# Side-chain edits in a minibinder against a Lactobacillales HK97-gp10 protein

The target was a bacteriophage HK97-gp10 protein, a putative tail component from Lactobacillales, and the sequence used may be one domain of it.

Target sequence: MAEDLIEQLNLFLSKVEGRLPTLEQKKAITKAGAKVYREILQKNTPKSLHHVQKHTVKSLKQATDSLTGNSSVFFSTKKGEKGHIARFLNDGYMSHGGKGKSTHTVKFIQGTHFVEQSYIEAQDDIFLSMQNKYFEEINDDR

Starting binder, 74 residues: SLSIMRKTIILIRALKKLKKREADDDDEDPAAVLARLVEEEEEALEEEEEENGGPLSLEEVGGEKVVRFNPLTV

Structure prediction before any mutation:
């Protein structure tokens, strides 16, 4: 009886372990979720609100960690990138009102929090995408 | 939702621990042991998710907002 149980556990464990994604499959799953979020965030990123400048949305990046398979989406602040502008638009910033000789009105410009709004908006689609990718990856084993 | 993958991870962790205990010729009821192990592994996974973030999280790193997609709990 105990020997039969151990053998049954080995068979069941082997079957269930075949349902876990490999590292490469984990990367594919998280990339699928990240792609959905990135597309929604890109749509919701403000365009040219103040000045003609390099496109803030061009600083939107997606990265996948080769060791864990985790993915991330963020606005880069490296040299030449506009991540600081995205942060100002999202969180709010101080504006000097007009141009010219004096700034009679220094205003705080309210942030739109488009990063958080995109996160909330995208959640169902993100989880659906990752779930579909998971089943696609697992079912390729036939 | 992705709960199937999460349940699969919990089950695998619990089954591996059950198998190790049965190899030690333990007389305790295997079904009761497994049920306890599943609860323990679920709690452990919740702690892991709290520490490392769940399958989808919005974090702030150095004043920058970052959305992370973690495959271990997906």
């Amino acid at each position: 009886m105990a020997e039969d149980l151990i053998e049954q556990l080995n068979l069941f464990l082997s079957k269930v372990e075949g349902r876990l994604p490999t590292l490469e499959q984990k990367k594919a799953i998280t990339k699928a979720g990240a792609k959905v979020y990135r597309e929604i965030l890109q749509k919701n990123t403000p365009k040219s609100l103040h000045h003609v400048q390099k496109h803030t949305v061009k600083s939107l990046k997606q990265a996948t960690d080769s060791l864990t398979g985790n993915s991330s989406v963020f606005f880069s602040t490296k040299k030449g990138e506009k991540g600081h502008i995205a942060r100002f638009l999202n969180d709010g910033y101080m504006s000097h009102g007009g141009k010219g000789k004096s700034t009679h009105t220094v205003k705080f410009i309210q942030g739109t929090h488009f990063v958080e709004q995109s996160y909330i908006e995208a959640q169902d689609d993100i989880f659906l995408s990752m779930q579909n990718k998971y089943f696609e990856e697992i079912n390729d084993d036939r | 939702s992705l709960s199937i993958m999460r349940k699969t991870i919990i089950l695998i962790r619990a089954l591996k621990k059950l198998k190790k205990r049965e190899a030690d010729d333990d007389d305790e009821d295997p079904a009761a042991v497994l049920a306890r192990l599943v609860e323990e592994e679920e709690e452990a996974l919740e702690e892991e998710e709290e520490e490392n973030g769940g399958p989808l999280s919005l974090e702030e790193v150095g004043g920058e907002k970052v959305v992370r997609f973690n495959p271990l709990t997906v």

The site combined helical surfaces with an exposed strand edge. The binder's first helix lay along the target's N-terminal helix and reached Y134 and F135. Its first strand crossed target Y119 to F127, and its second paired with target S71 to V73.

None of these binders was made or assayed, so all structures and binding effects are predictions. Each mutant was compared with the template, the best design up to that point. Edits always refer to binder residues.

## L11F and R68E

The L11F/R68E mutant was a far poorer predicted binder. Binder L11 had rested against target V16, while R68, on the second strand, only grazed target S71 and S72. No reliable complex was obtained, so the added aromatic bulk could not be separated from the charge reversal.

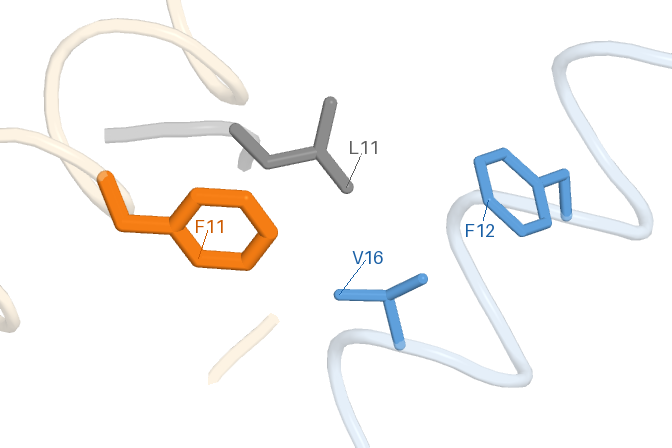
L11F overlaid on the template's pose near target F12 and V16, with the old side chain in gray, the new one in orange and target residues in blue. Dashes in these pictures mark polar contacts in a single prediction; the text counts only contacts that most of the models share.

## M5I and R68M

M5I with R68M underperformed severely in silico. In the first helix, binder M5 had contacted target P21 and Y134, which the shorter, branched isoleucine may reach less easily. However, the mutant had no dependable binding mode and had also lost R68, leaving the cause open.

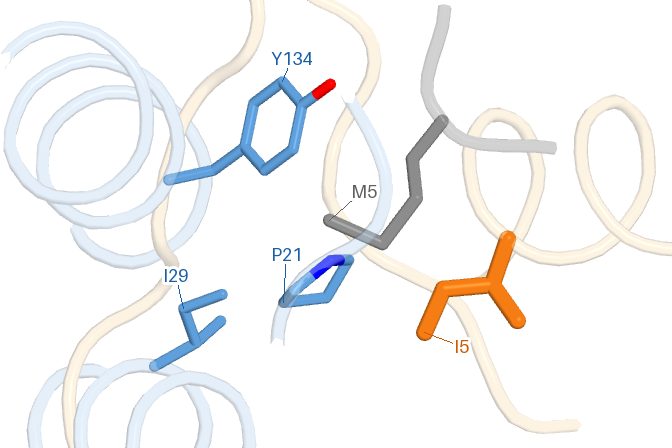
M5I overlaid on the template's pose, with target P21, I29 and Y134.

## L56V and G63Q

Together, L56V and G63Q were predicted to be strongly deleterious. First-strand L56 had lain against target Y119, Q123, I126 and F127, with a backbone hydrogen bond to Y119. The backbone of loop residue G63 had bonded to target R87. The mutant could not be placed with confidence, and either the shortened side chain or the loss of glycine could have been responsible.

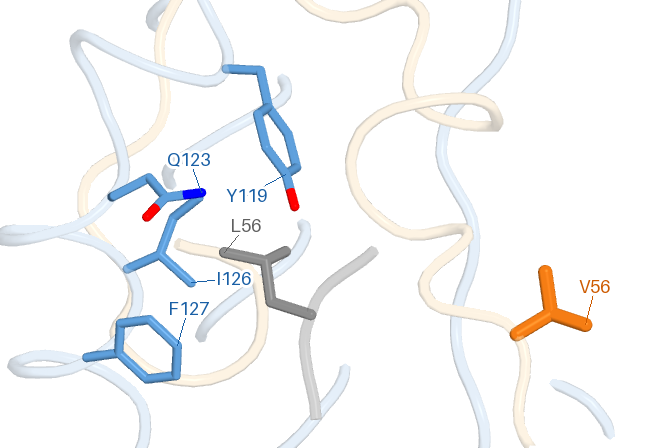
L56V overlaid on the template's pose, with target Y119, Q123, I126 and F127.

## V67L

V67L alone gave a much poorer predicted binder. Binder V67 had formed backbone hydrogen bonding with target V73 while its side chain met Y37 and Y119. With leucine the pose became uncertain. Valine is compact and favors strands, so the longer residue may have crowded the tyrosines or disturbed the pairing.

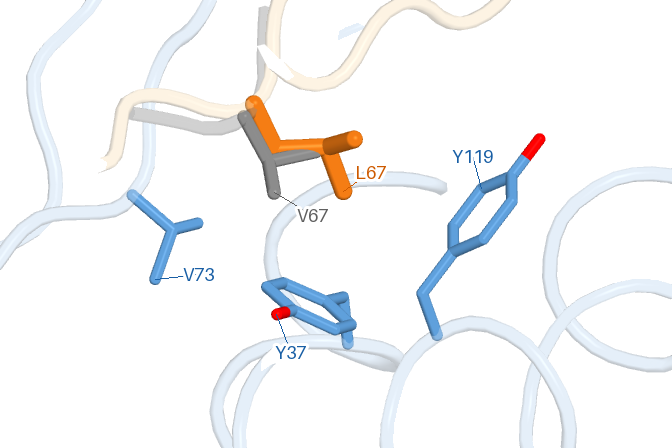
V67L with target Y37, V73 and Y119.

## I12T and L18Q

The combination of I12T and L18Q underperformed by a wide margin in silico. On the first helix, I12 had covered target L13, V16, E17 and L20, and L18 had touched target L9. No convincing complex emerged. Both edits put polar groups against a largely hydrophobic surface, a plausible cause that could not be assigned to either one.

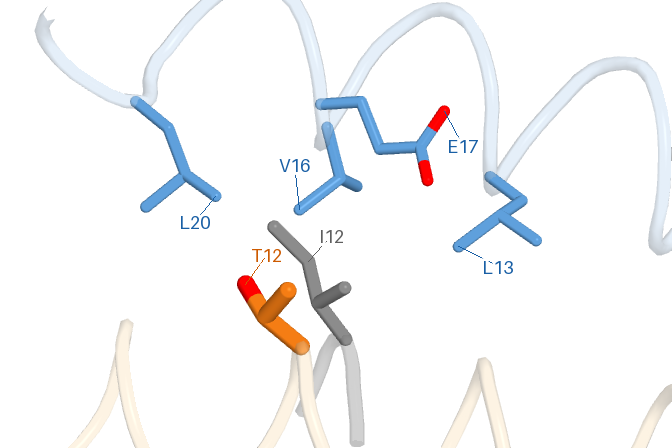
I12T overlaid on the template's pose, with target L13, V16, E17 and L20.

## L18F and P55I

L18F with P55I was predicted to be neutral, and the template was kept. Binder F18 retained target L9 and added L5, while I55, in a loop, retained target F127 and added M130. Elsewhere, binder L11 lost target V16 and binder E22 lost target L5. Both positions appeared to accept other hydrophobic residues, with gains perhaps offset by these losses.

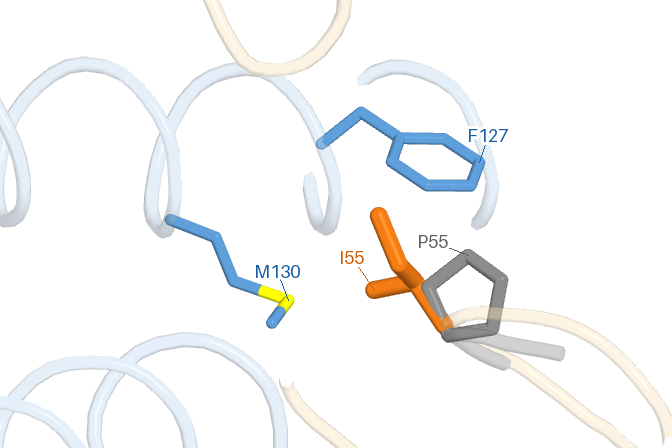
P55I with target F127 and M130.

## G63Q

On its own, G63Q was predicted to be highly deleterious. The backbone of binder G63 had hydrogen-bonded to target R87, whereas the mutant lacked a credible pose. Glycine permits backbone angles that other residues disfavor, and the loop between the strands may have needed them. This edit could by itself account for the L56V/G63Q result, so the effect of L56V remained unknown.

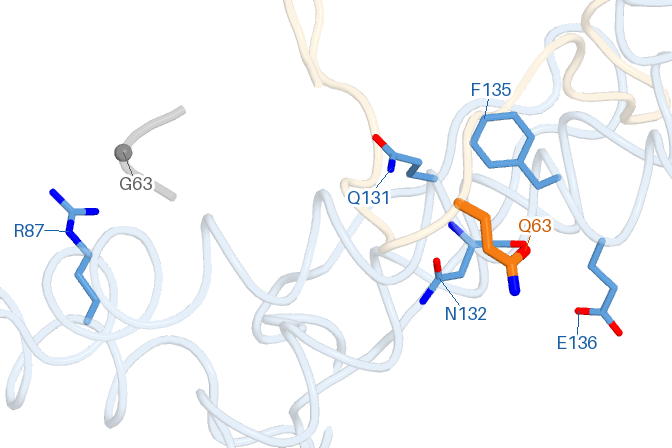
G63Q overlaid on the template's pose, with target R87, Q131, N132, F135 and E136.

## L56F

L56F performed about as well as the template in silico and was not adopted. Like leucine, the phenylalanine contacted target Y119, Q123, I126 and F127 and kept the backbone bond to Y119, although neighboring binder P55 lost target F127. The patch seemed to have room for a ring without rewarding it.

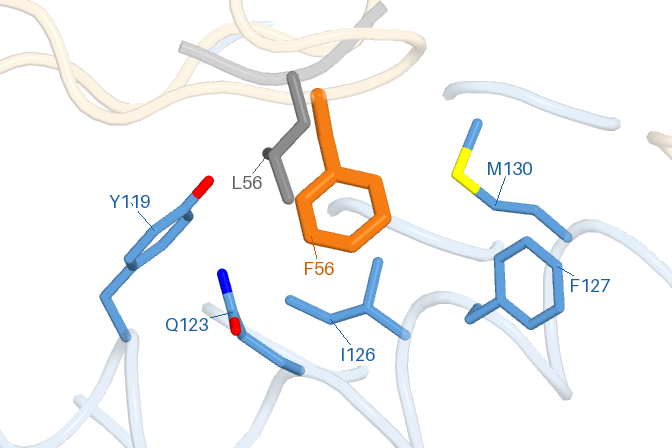
L56F with target Y119, Q123, I126, F127 and M130.

## K65W and V67H

Predicted binding was far poorer with K65W and V67H. Second-strand K65 had formed salt bridges with target D91 and E116 and leaned on V115, interactions whose charge pairing tryptophan cannot supply. Histidine placed a polar ring where V67 had met target Y37 and Y119. The complex was not reliably modelled, and either edit may have sufficed.

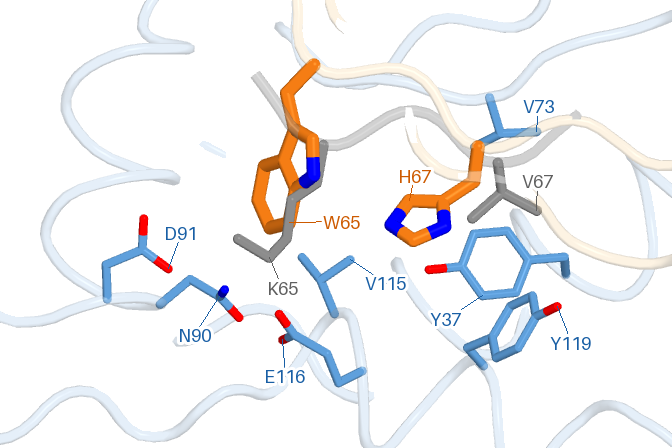
K65W and V67H overlaid on the template's pose, with target Y37, V73, D91, V115, E116 and Y119.

## L15K and K19E

The L15K/K19E mutant underperformed in silico. Binder L15 had sat against target F12 and L13, and K19, a helical turn away, had hydrogen-bonded to target N10. A charge on that hydrophobic patch is probably costly, and glutamate cannot donate a hydrogen bond as lysine does. Neither explanation could be checked, as the pose was uncertain.

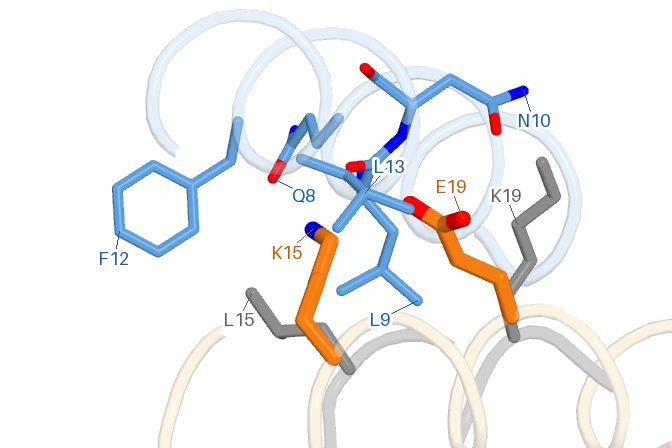
L15K and K19E overlaid on the template's pose, with target Q8, L9, N10, F12 and L13.

## P71L

P71L was predicted to be beneficial, and this mutant became the template. Just beyond the second strand, the proline had contacted target K26, T30 and N70. Leucine kept K26 and T30, reached I29 and formed a backbone hydrogen bond to target N70. The gain probably reflected longer hydrophobic reach, a backbone freed from the proline ring, or both.

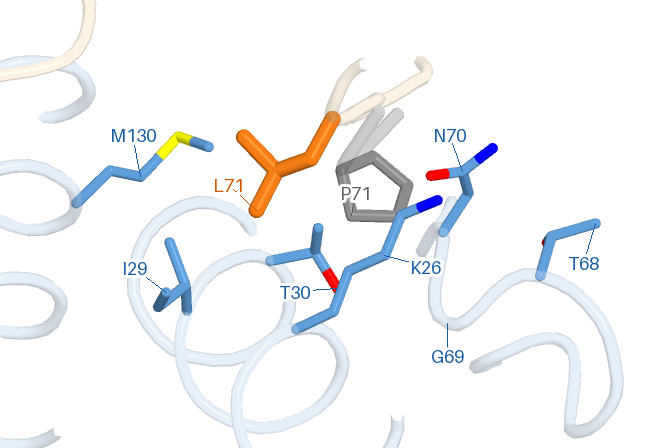
P71L with target K26, I29, T30, N70 and M130.

## S1D

S1D left predicted binding essentially unchanged and was not carried forward. The binder's N-terminal serine had rested on target Q131, whereas aspartate only brushed F127 and Q131. This terminal contact appeared to contribute little.

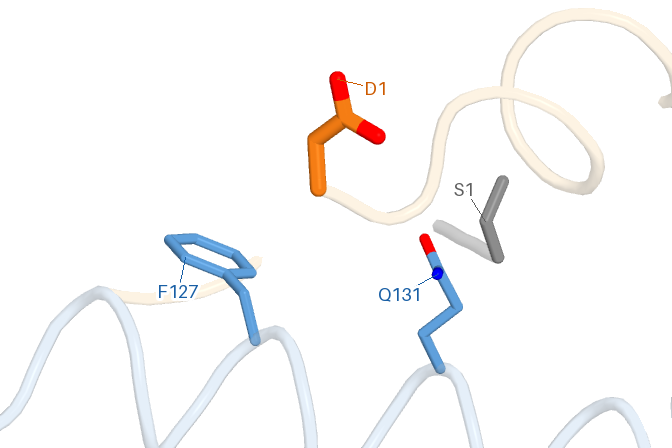
S1D with target F127 and Q131, the template binder overlaid on the new pose.

## M5Q

M5Q yielded a poorer predicted binder. Methionine had spanned target P21 and Y134, but glutamine kept only Y134. The two side chains are similar in length, so the deficit may have come from the polar amide failing to cover the nonpolar proline ring.

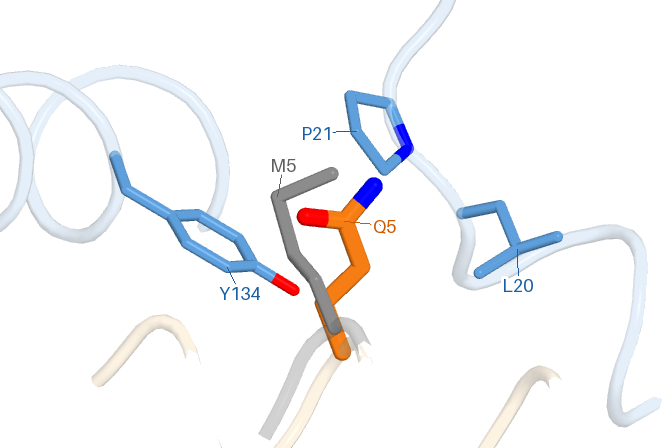
M5Q with target L20, P21 and Y134.

## K65D

K65D was predicted to be severely deleterious. The short acidic side chain replaced a lysine that had bridged target D91 and E116, and no trustworthy pose remained. Repulsion from these carboxylates, added to the lost salt bridges, was the likely cause. Consistent with this, K65W had also removed the positive charge.

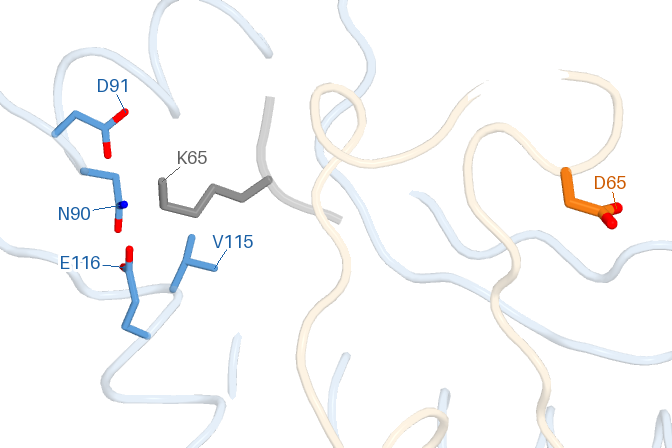
K65D overlaid on the template's pose, with target N90, D91, V115 and E116.

## E60N and R68E

E60N with R68E greatly underperformed in silico. First-strand E60 had lain near target D91, so asparagine might have relieved repulsion, but the binding mode was left unresolved. Every mutant replacing R68 had now fared badly, although always alongside another edit. Its faint contacts with target S71 and S72 did not explain that pattern.

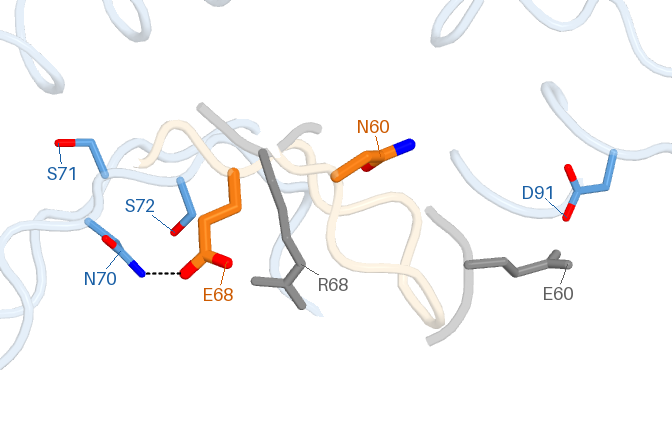
R68E and E60N with target N70, S71, S72 and D91.

## K19L and L58E

K19L and L58E made a much poorer predicted binder. Leucine could not reproduce the hydrogen bond from binder K19 to target N10. First-strand L58 had lain against target E116 and Y119, so glutamate would bring a like charge beside E116. Without a reliable complex, the two effects could not be disentangled.

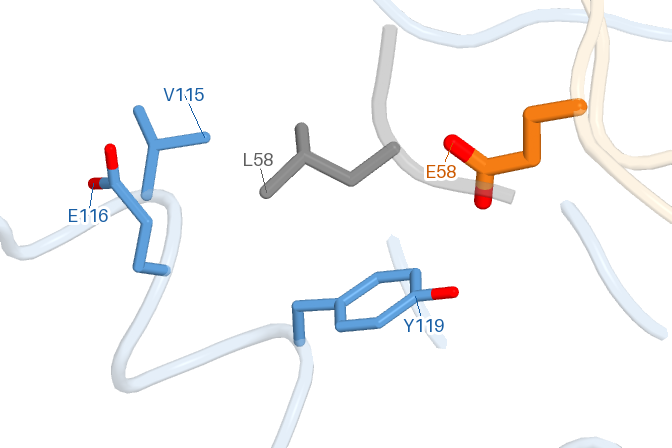
L58E overlaid on the template's pose, with target V115, E116 and Y119.

## M5H and E22L

M5H with E22L outperformed the template in silico and replaced it. Binder H5 contacted both target P21 and Y134, unlike glutamine, and added a hydrogen bond to Y134. Further along the helix, L22 kept target L5 and gained I6, giving these hydrophobic residues a nonpolar partner. Binder K19 also gained target L9, while binder L11 lost target F12 and L71 lost target T30. Both edits were chemically plausible contributors, but neither was examined alone.

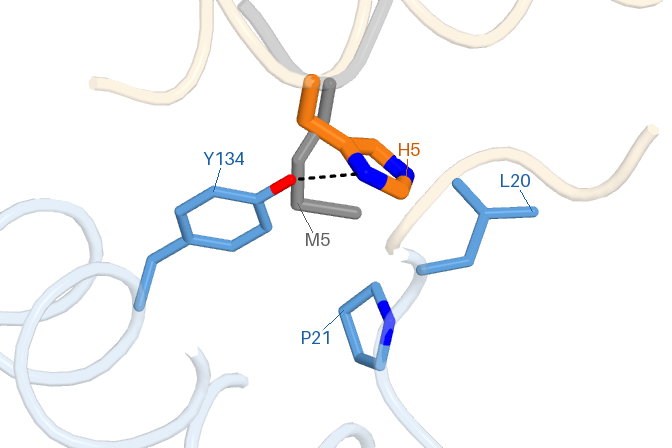
M5H with target L20, P21 and Y134.

## S57G and E64R

The S57G/E64R pair was predicted to be neutral and was not retained. Binder position 57 barely met target Y119 as either serine or glycine. Second-strand E64 had contacted target T77 and formed a salt bridge with R87, whereas arginine lay against target F74 instead. The backbone bond from binder L58 to target Y119 also disappeared. These interactions were apparently dispensable or compensated.

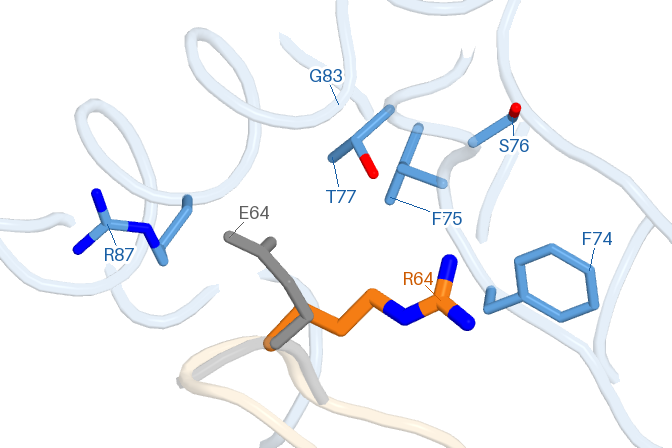
E64R with target F74, T77, G83 and R87.

## L58W

L58W was predicted to be deleterious. Leucine had contacted target E116 and Y119, with a backbone bond to Y119, but tryptophan lay on V115 and E116 instead. Binder L56 lost its own bond to Y119 and its contact with Q123, and P55 lost target F127. New hydrogen bonds from binder E64 to target T77, and a contact from binder L2 to target Y134, did not compensate. The large ring probably displaced the first strand.

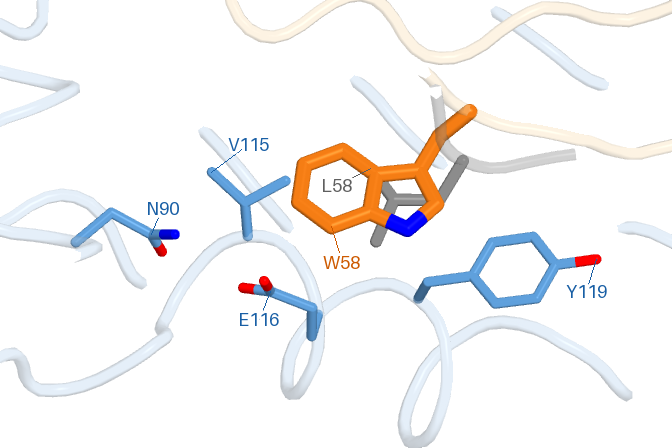
L58W with target N90, V115, E116 and Y119.

## Final design and features favored by the target

The best design carried P71L, M5H and E22L. It was a far better predicted binder than the starting design, with a confidently modelled interface.

Final sequence: SLSIHRKTIILIRALKKLKKRLADDDDEDPAAVLARLVEEEEEALEEEEEENGGPLSLEEVGGEKVVRFNLLTV

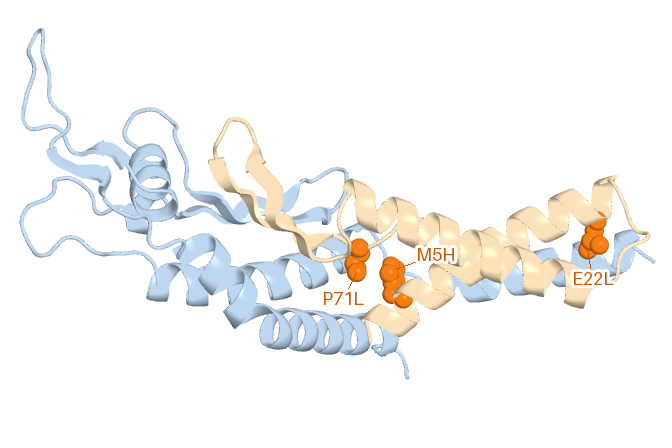
The final complex, with the target in pale blue, the binder in pale orange and side chains differing from the start as orange spheres.

Along the first helix, the predictions favored hydrophobic residues at binder positions 12, 15, 18 and 22, facing the target surface from L5 to L20, with K19 bonding to target N10. This evidence came from paired edits. Position 5 did best when it covered both target P21 and Y134, as methionine and histidine did.

In the strands, the predictions favored leucine or phenylalanine at position 56 and leucine at 58 around target Y119, glycine at 63 in the connecting loop, lysine at 65 against target D91 and E116, and compact valine at 67. Binder F69, never edited, paired with target S71 and lay among T30, A34, Y37, V73 and I126. Beyond it, leucine at 71 was preferred to proline and reached target I29.

The predictions argued against glutamine at 5 or 63, tryptophan at 58, aspartate at 65 and leucine at 67. Less directly, they disfavored polar residues on the helix's hydrophobic face and replacement of R68.